Interviewer: The target is an M48 family metallopeptidase from an uncultured Alistipes species, and the binder is a nanobody.

Target sequence: RAALPPQLDPREEREQTEALRRAAQADLPPRIERLARQKGLRYAGLTIRAARTKWGSCSGRNTISLNLYLMTLPEHLRDFVILHELCHTVHHDHSPRFHALLDRLTGGREKELARELKRFAIRG

Starting nanobody: QVQLQESGGGLVQPGGSLRLSCAASGRTSGTYAWGWFRQAPGKGREFVASITLLNGNTDYTDSVKGRFTISRDNAKNTMYLQMNNLKPEDTATYYCARVKIFNVRVSPGDEAHWGQGTQVTVSS

The predicted pose of the binder on its target:
Amino acid sequence: RAALPPQLDPREEREQTEALRRAAQADLPPRIERLARQKGLRYAGLTIRAARTKWGSCSGRNTISLNLYLMTLPEHLRDFVILHELCHTVHHDHSPRFHALLDRLTGGREKELARELKRFAIRG
Amino acid sequence: QVQLQESGGGLVQPGGSLRLSCAASGRTSGTYAWGWFRQAPGKGREFVASITLLNGNTDYTDSVKGRFTISRDNAKNTMYLQMNNLKPEDTATYYCARVKIFNVRVSPGDEAHWGQGTQVTVSS
Repeated sequence: RAALPPQLDPREEREQTEALRRAAQADLPPRIERLARQKGLRYAGLTIRAARTKWGSCSGRNTISLNLYLMTLPEHLRDFVILHELCHTVHHDHSPRFHALLDRLTGGREKELARELKRFAIRG
Repeated sequence: QVQLQESGGGLVQPGGSLRLSCAASGRTSGTYAWGWFRQAPGKGREFVASITLLNGNTDYTDSVKGRFTISRDNAKNTMYLQMNNLKPEDTATYYCARVKIFNVRVSPGDEAHWGQGTQVTVSS
């Protein structure tokens, strides 16, 4: 068969998205459980879904939602997003206390990691 | 199924530039990233740079950040690696790959389709 163009046709896009979902379902639950344990944090639940504008979120009841597109990020940024959402189980705002906690959990690298993360797009 | 052909390697002085190309033909089903890897004599094949096919996110190994830029041209089904400010430690055979897994930071081995490689030599 002739070479396909680099841009994905709709069938391939669906196949890649489902593969991404399966990868996220295998990777993200043990990853957040490990990070939460390592940092002494708890969360009430996890959902994995596609979103167009956010890498993750945390509800007032400490249910964390993670974007399956986290699987397209380098592993250290995947961890950073998860730590960000775990910090919201302690501080439900972006106060100085939230930023101090996140910076401590990232070994002083919060600003660097946040800047690096902004270079990556979400595509839903 | 996919065929990959690298070009653009050569001998260059430190501080110089090269642009590698990887032309793809054939079917790309089952691959999720397009990347560059390199192998110095007696060493393992290491990750250099990648583009995630679904959302275009790019990633780089630390030693090349700010010096190398990965890109693609969908119309030509071709991926490029622009290498600036080359250093002797960049000397290696460079391979392009279509990767079948989402964790491209680890050399994928048989979980990729590989090109034949192009030699880059940086010598004063």

How does this design sit?

Designer: All structures and binding effects here are computed predictions, not measurements. Numbering runs sequentially along each chain, without an antibody scheme.

In CDR1, the Thr31 backbone hydrogen-bonds to target Gln16, and Tyr32 rests against target Gln16 and Ala19. In CDR2, Leu54 lies against target Gln16 and Tyr69, while Asn55 and Asn57 hydrogen-bond to target Thr72. Phe102 in CDR3 covers the target's helical Ala19, Leu20 and Ala23. This design is our initial reference, and any mutant that outranks the reference replaces it.

Interviewer: What does Thr28His/Leu53Tyr/Asn55Trp do, across CDR1 and CDR2?

Designer: Predicted affinity is far lower, with no reliable pose. In the reference, Thr28 and Leu53 only graze target Glu12 and Gln16, but Asn55 nestles among target Tyr69, Thr72 and Arg123. Tryptophan may be too bulky there, though the blame cannot be assigned to one change.

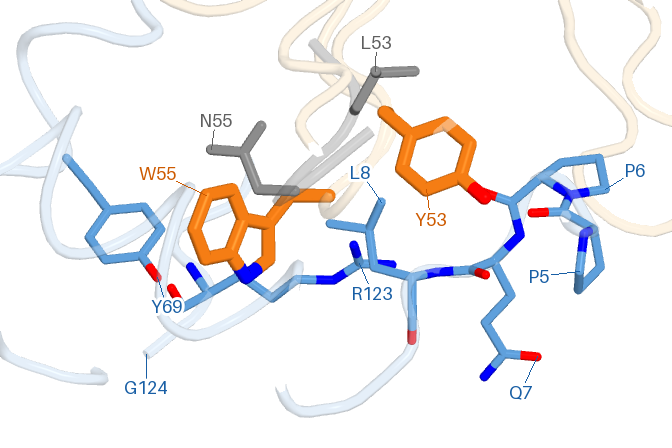
Asn55Trp and Leu53Tyr overlaid on the reference pose near target Leu8, Tyr69 and Arg123, with old side chains gray, new ones orange and target residues blue. Dashes in these pictures mark polar contacts in a single prediction; a bond that most other predictions lack is treated as absent in the text.

Interviewer: And Asn57Leu, in CDR2?

Designer: It is expected to reduce affinity sharply, and the placement becomes uncertain. Asn57 touches target Phe120 and hydrogen-bonds to target Thr72 and the Ala121 backbone. Leucine's side chain cannot form those bonds, which this design may depend on.

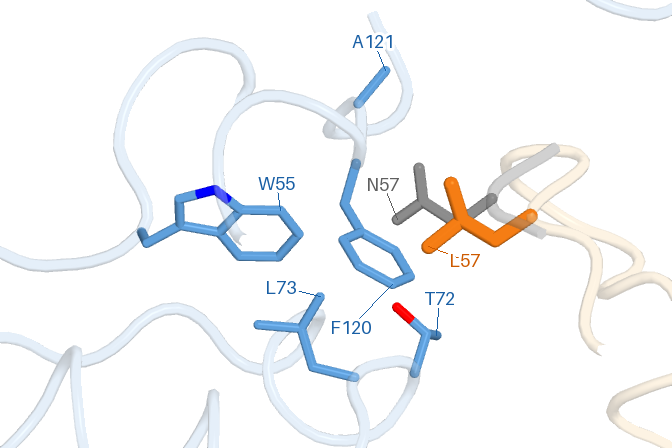
Asn57Leu with target Thr72, Phe120 and Ala121.

Interviewer: What about Gly26Leu/Gly56Trp/Phe102Ile, one change in each CDR?

Designer: The modelled interface deteriorates severely, leaving no trustworthy pose. Neither glycine has a stable target contact, but larger residues could strain their loops. Isoleucine also removes the ring that covers target Ala19, Leu20 and Ala23. Any of these could be responsible.

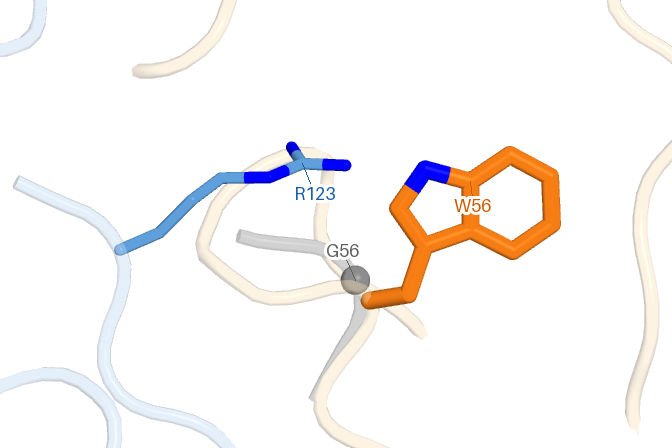
Gly56Trp overlaid on the reference pose near target Arg123.

Interviewer: How does Leu53Ile in CDR2 fare?

Designer: Predicted affinity is higher, and this becomes the reference. Where leucine only brushes target Gln16, isoleucine packs against both Gln16 and Leu8, and the pose shifts. Branching nearer the backbone seems to put the same hydrophobic bulk where the target can use it.

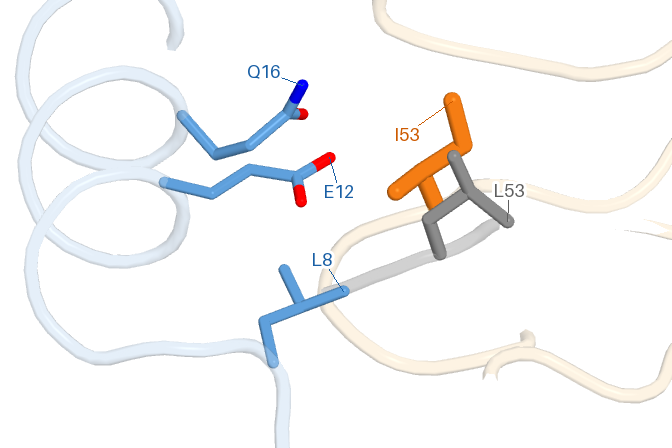
Leu53Ile with target Leu8, Glu12 and Gln16.

Interviewer: What happens with Thr28Asn, in CDR1?

Designer: It is expected to reduce affinity. Both side chains just skim target Glu12, so the local contact explains little. Elsewhere, binder Tyr32 loses target Gln16 and binder Phe102 loses target Ala19, suggesting an indirect effect on how the loops sit.

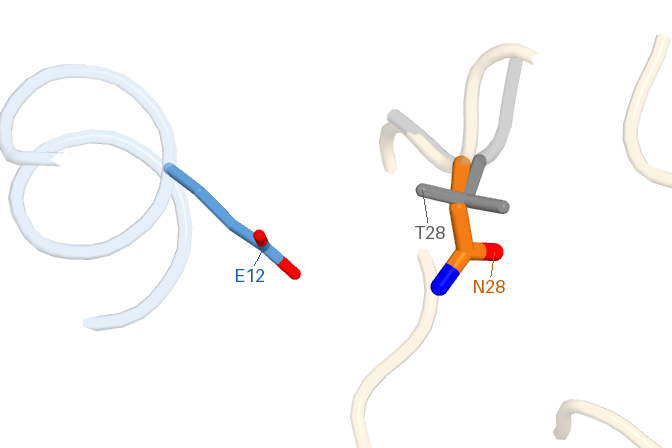
Thr28Asn with target Glu12.

Interviewer: And Ile53Lys, back in CDR2?

Designer: Predicted affinity is lower. Lysine keeps target Leu8 and forms a salt bridge with Glu12, but gives up Gln16. Binder Tyr32 also leaves target Gln16 and Ala19, hydrogen-bonding to the Met71 backbone instead. The charge pair apparently does not repay the lost packing.

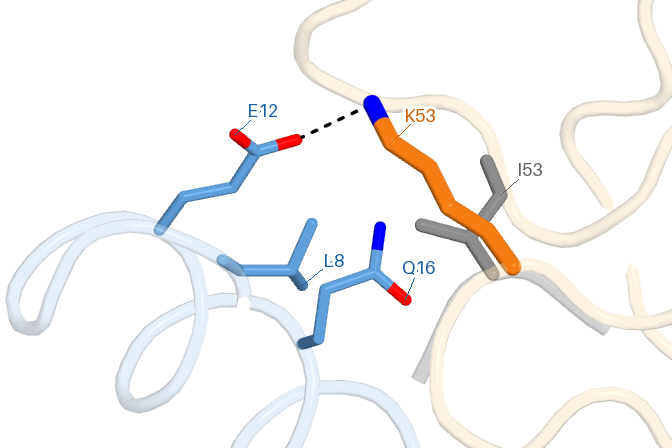
Ile53Lys with target Leu8, Glu12 and Gln16.

Interviewer: What does Asn103Ser do in CDR3?

Designer: The modelled interface improves, so Ser103 is carried forward. Asparagine hardly reaches target Glu75. Serine pairs backbone to backbone with target Met71 and hydrogen-bonds to the Leu73 backbone, while binder Val104 gains a backbone bond with target Thr72. The smaller side chain probably lets the loop settle closer.

The binder's Asp59 trades target Pro74 for a salt bridge with Arg119, and its Thr52 and Asn57 lose their hold on target Thr72.

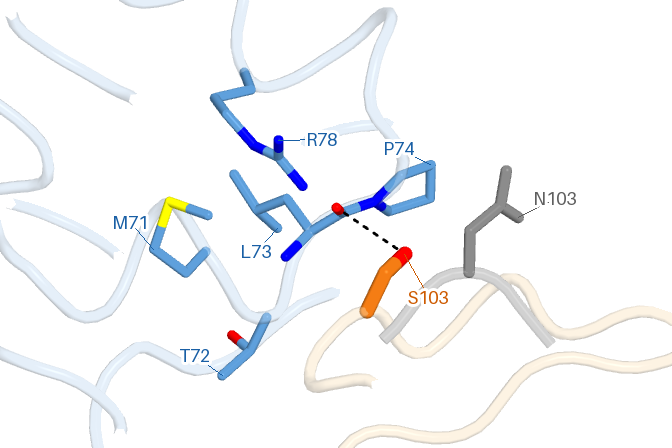
Asn103Ser, with the old binder overlaid on the new pose, beside target Met71, Thr72 and Leu73.

Interviewer: And Arg98His, at the base of CDR3?

Designer: Predicted affinity is much lower. Arginine has only a glancing contact with target Glu12, and histidine has no lasting one. Yet the pose shifts: CDR2 gains contacts, while binder Tyr32 and Phe102 both leave target Ala19. Histidine may disturb the loop's support, but the direct contacts cannot tell us.

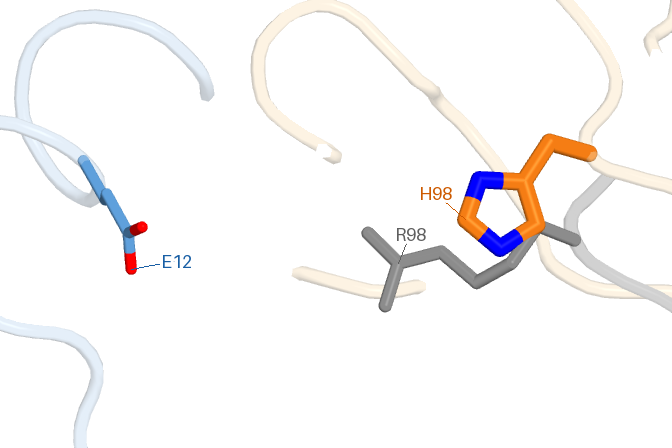
Arg98His with target Glu12.

Interviewer: How about Asn57Arg?

Designer: The modelled interface deteriorates greatly, and no dependable pose emerges. The reference's Asn57 fits against target Phe120 and Ala121, bonding to the latter's backbone. Arginine is much longer and brings positive charge near target Arg119, so size and repulsion are both plausible problems.

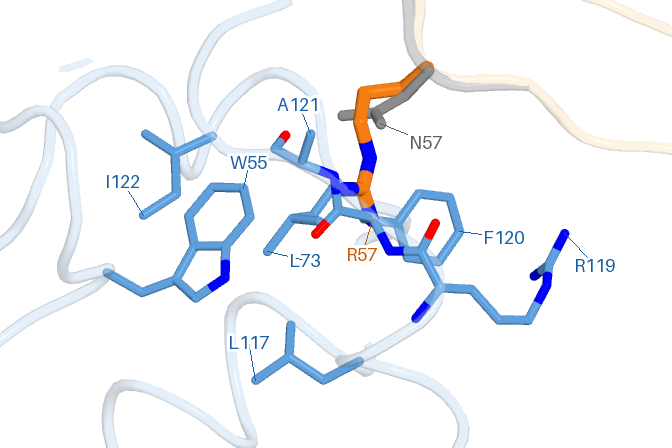
Asn57Arg overlaid on the reference pose near target Arg119, Phe120 and Ala121.

Interviewer: What comes of Leu54Val, in CDR2?

Designer: A large reduction in affinity is expected. Valine keeps leucine's contacts with target Gln16 and Tyr69 and adds Leu20, and binder Asn57 regains its bond to target Thr72. However, binder Ser103 loses its bonds to the target's Met71 and Leu73 backbone. The shorter side chain may reseat the nanobody at CDR3's expense.

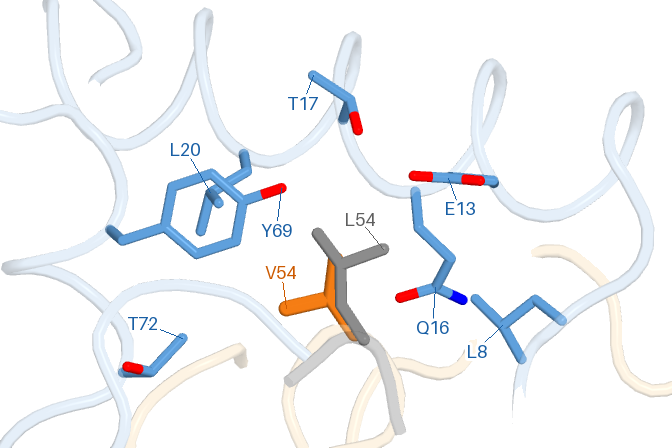
Leu54Val with target Gln16, Leu20 and Tyr69.

Interviewer: And Ile101Ser, in CDR3?

Designer: Predicted affinity is essentially unchanged, and the reference stays. Neither residue makes a sustained target contact, which probably explains why a small polar side chain can replace a hydrophobic one.

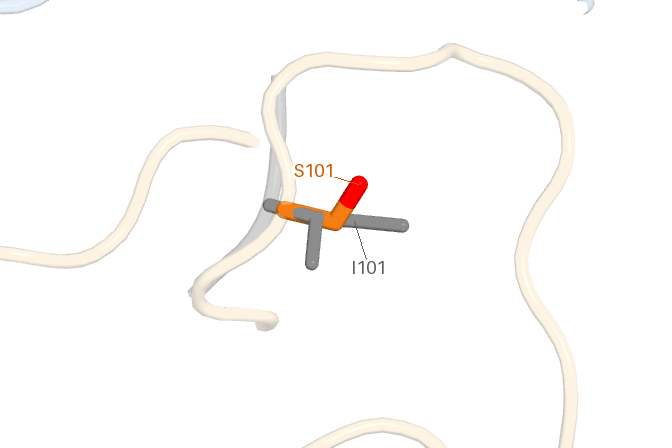
Ile101Ser, with no target residue close enough to be drawn.

Interviewer: What about Leu54Ser?

Designer: Here predicted affinity is far lower, without a credible pose. Serine is too small and polar to reproduce leucine's packing against target Gln16 and Tyr69. Together with valine, it suggests that this position needs leucine's reach as well as its hydrophobicity.

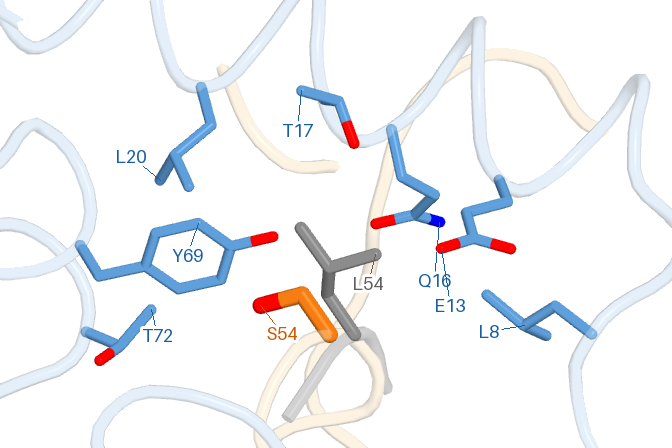
Leu54Ser overlaid on the reference pose near target Gln16, Leu20 and Tyr69.

Interviewer: How does Asn57Leu/Arg98Ser/Ile101Ser turn out?

Designer: It is expected to enhance affinity, and all three changes enter the reference. Leu57 gives up the hydrogen bond to the target's Ala121 backbone, but packs against Thr72 as well as Phe120 and Ala121. Ser98 drops the faint contact with target Glu12, and Ser101 stays clear of the target.

Asn57Leu alone fares very poorly in the starting design. Perhaps it costs less now that Ser103 grips the target backbone and Asn57 has already lost its bond to target Thr72. Still, this mutant does not isolate leucine's contribution.

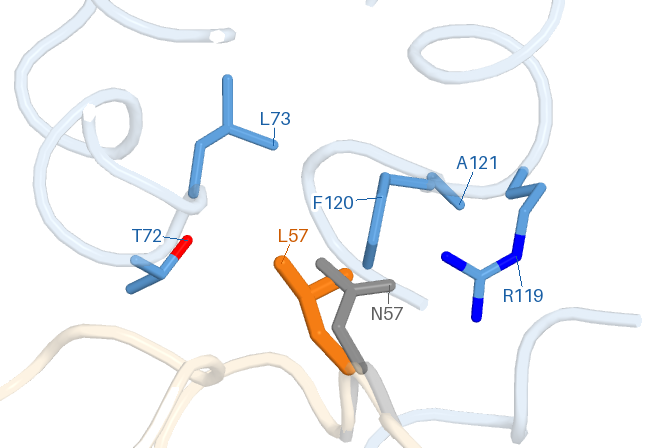
Asn57Leu with target Thr72, Phe120 and Ala121.

Interviewer: And Leu57Arg from there?

Designer: The modelled interface deteriorates markedly. Arginine replaces leucine's packing with hydrogen bonds to target Thr72 and the Ala121 backbone. Binder Arg105 gains a salt bridge with target Glu116, but binder Asn55 loses target Tyr69 and its Thr72 bond, and binder Tyr32 loses target Gln16. Accommodating the long side chain seems to unsettle other contacts.

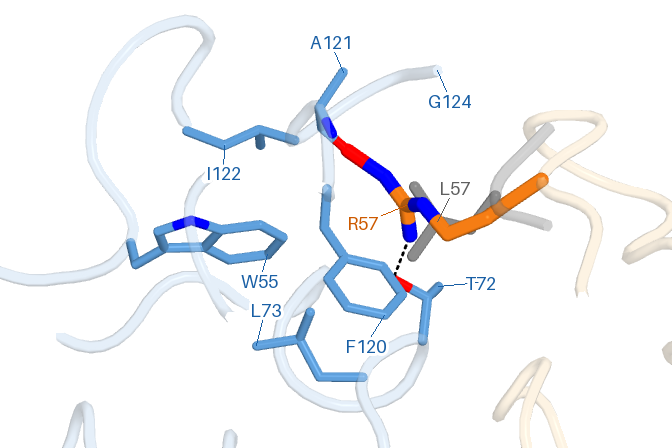
Leu57Arg with target Thr72, Phe120 and Ala121.

Interviewer: What does Asp59Glu do, at the end of CDR2?

Designer: Predicted affinity stays about level, so we keep aspartate. Its salt bridge with target Arg119 disappears, and the longer glutamate finds no regular partner. That particular bridge therefore seems dispensable, at least while the negative charge remains.

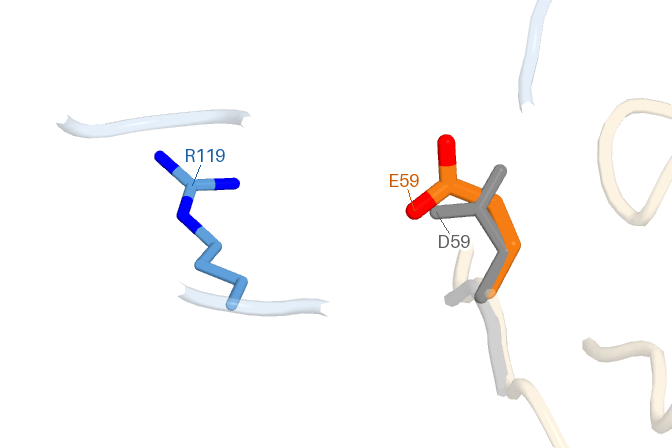
Asp59Glu with target Arg119.

Interviewer: And Ile53Leu/Leu57Asn/Ser98Arg, restoring three starting residues?

Designer: Predicted affinity is lower. Leu53 keeps target Leu8 and Gln16, and Arg98 again grazes target Glu12. Asn57 recovers its bond to the target's Ala121 backbone, as binder Asn55 gains one there too, but it lacks leucine's packing on target Thr72. That packing may matter, although the three effects cannot be separated.

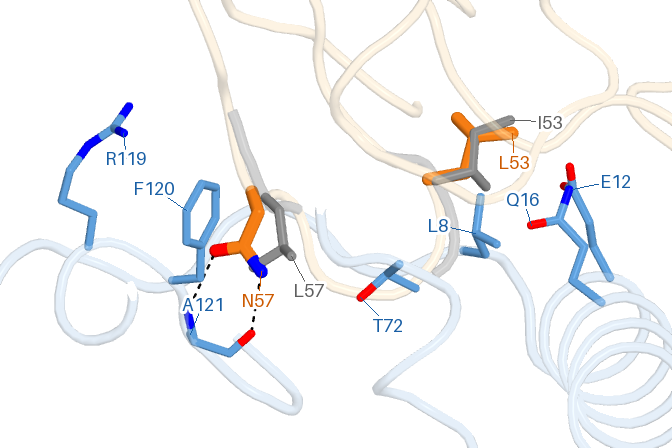
Leu57Asn and Ile53Leu with target Leu8, Gln16, Thr72, Phe120 and Ala121.

Interviewer: What happens with Asp59Gln?

Designer: It is expected to reduce affinity drastically, and the pose is unresolved. Glutamine cannot form aspartate's salt bridge with target Arg119. Since the similarly sized glutamate is tolerated without that bridge, the likelier requirement is negative charge near this positive part of the target.

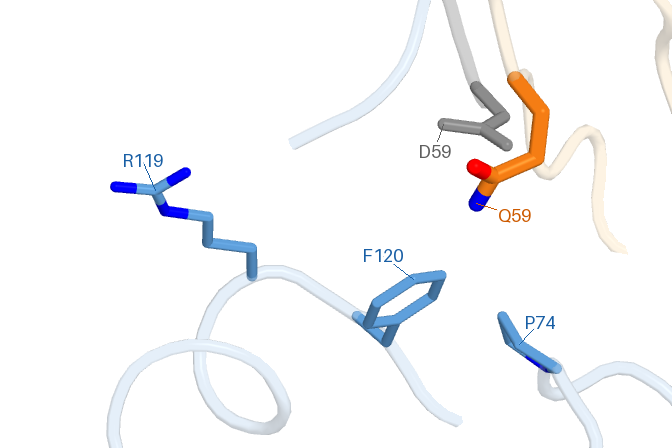
Asp59Gln with target Pro74, Arg119 and Phe120.

Interviewer: How about Gly56Arg/Asp59Asn/Phe102Leu?

Designer: The modelled interface deteriorates substantially. Arg56 reaches target Pro5 and Gly124, where glycine makes no steady contact, but neutral Asn59 only brushes target Arg119. Phe102 covers target Ala19, Leu20, Ala23 and Met71 in the reference, whereas leucine retains just Leu20. Binder Leu54 also loses target Leu20, and binder Ser103 its backbone bond with target Met71. Lost charge and lost aromatic surface could both contribute.

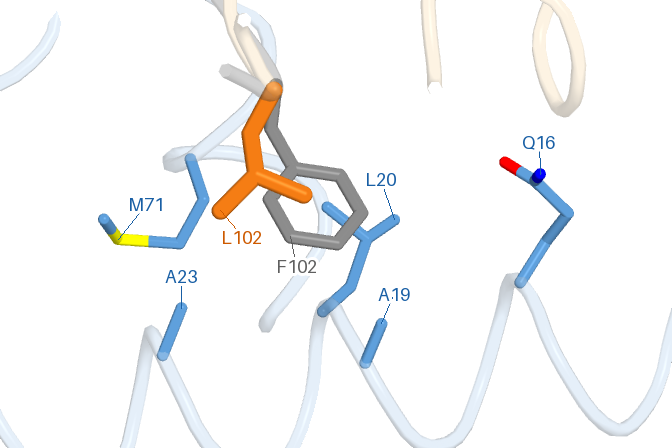
Phe102Leu with target Ala19, Leu20, Ala23 and Met71.

Interviewer: Which design comes out best overall?

Designer: The one carrying Leu53Ile/Asn57Leu/Arg98Ser/Ile101Ser/Asn103Ser. Its predicted affinity is far higher than the starting design's, and its interface is modelled with confidence.

Final nanobody: QVQLQESGGGLVQPGGSLRLSCAASGRTSGTYAWGWFRQAPGKGREFVASITILNGLTDYTDSVKGRFTISRDNAKNTMYLQMNNLKPEDTATYYCASVKSFSVRVSPGDEAHWGQGTQVTVSS

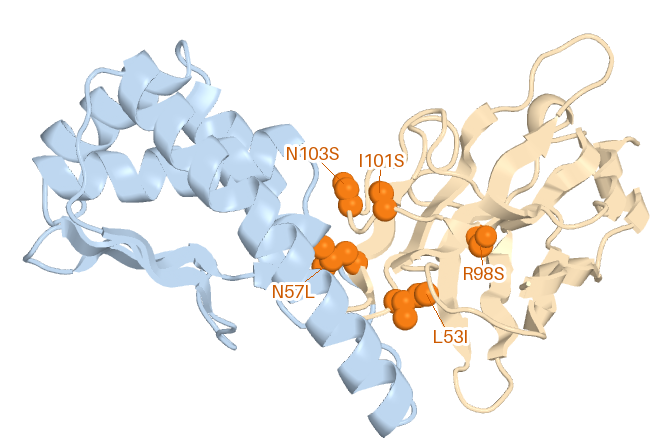
The whole final complex, with the target pale blue, the binder pale orange and side chains that differ from the start as orange spheres.

Interviewer: What does this target want from a binder?

Designer: The predictions favor well-fitted hydrophobic side chains around a core of backbone hydrogen bonds. On the binder, that means Ile53 against target Leu8 and Gln16, and Leu54 reaching target Gln16, Thr17, Leu20 and Tyr69. Tyr32 and Phe102 cover the target helix around Ala19, though neither is varied alone. Leu57 suits target Thr72, Phe120 and Ala121, but is favored only in company with other changes.

For polar contacts, they favor a small serine at binder position 103, which joins Val104 in bonding to the target backbone from Met71 to Leu73, and an acidic residue at binder position 59, near target Arg119. Binder Asn55 stays, bonding to target Thr72 and the backbone of Ile122 and Gly124.

On the binder, they argue against shortening Leu54, neutralizing position 59, or placing asparagine at 28, lysine at 53, arginine at 57 or histidine at 98. A new salt bridge or hydrogen bond does not appear worthwhile when it displaces packing elsewhere.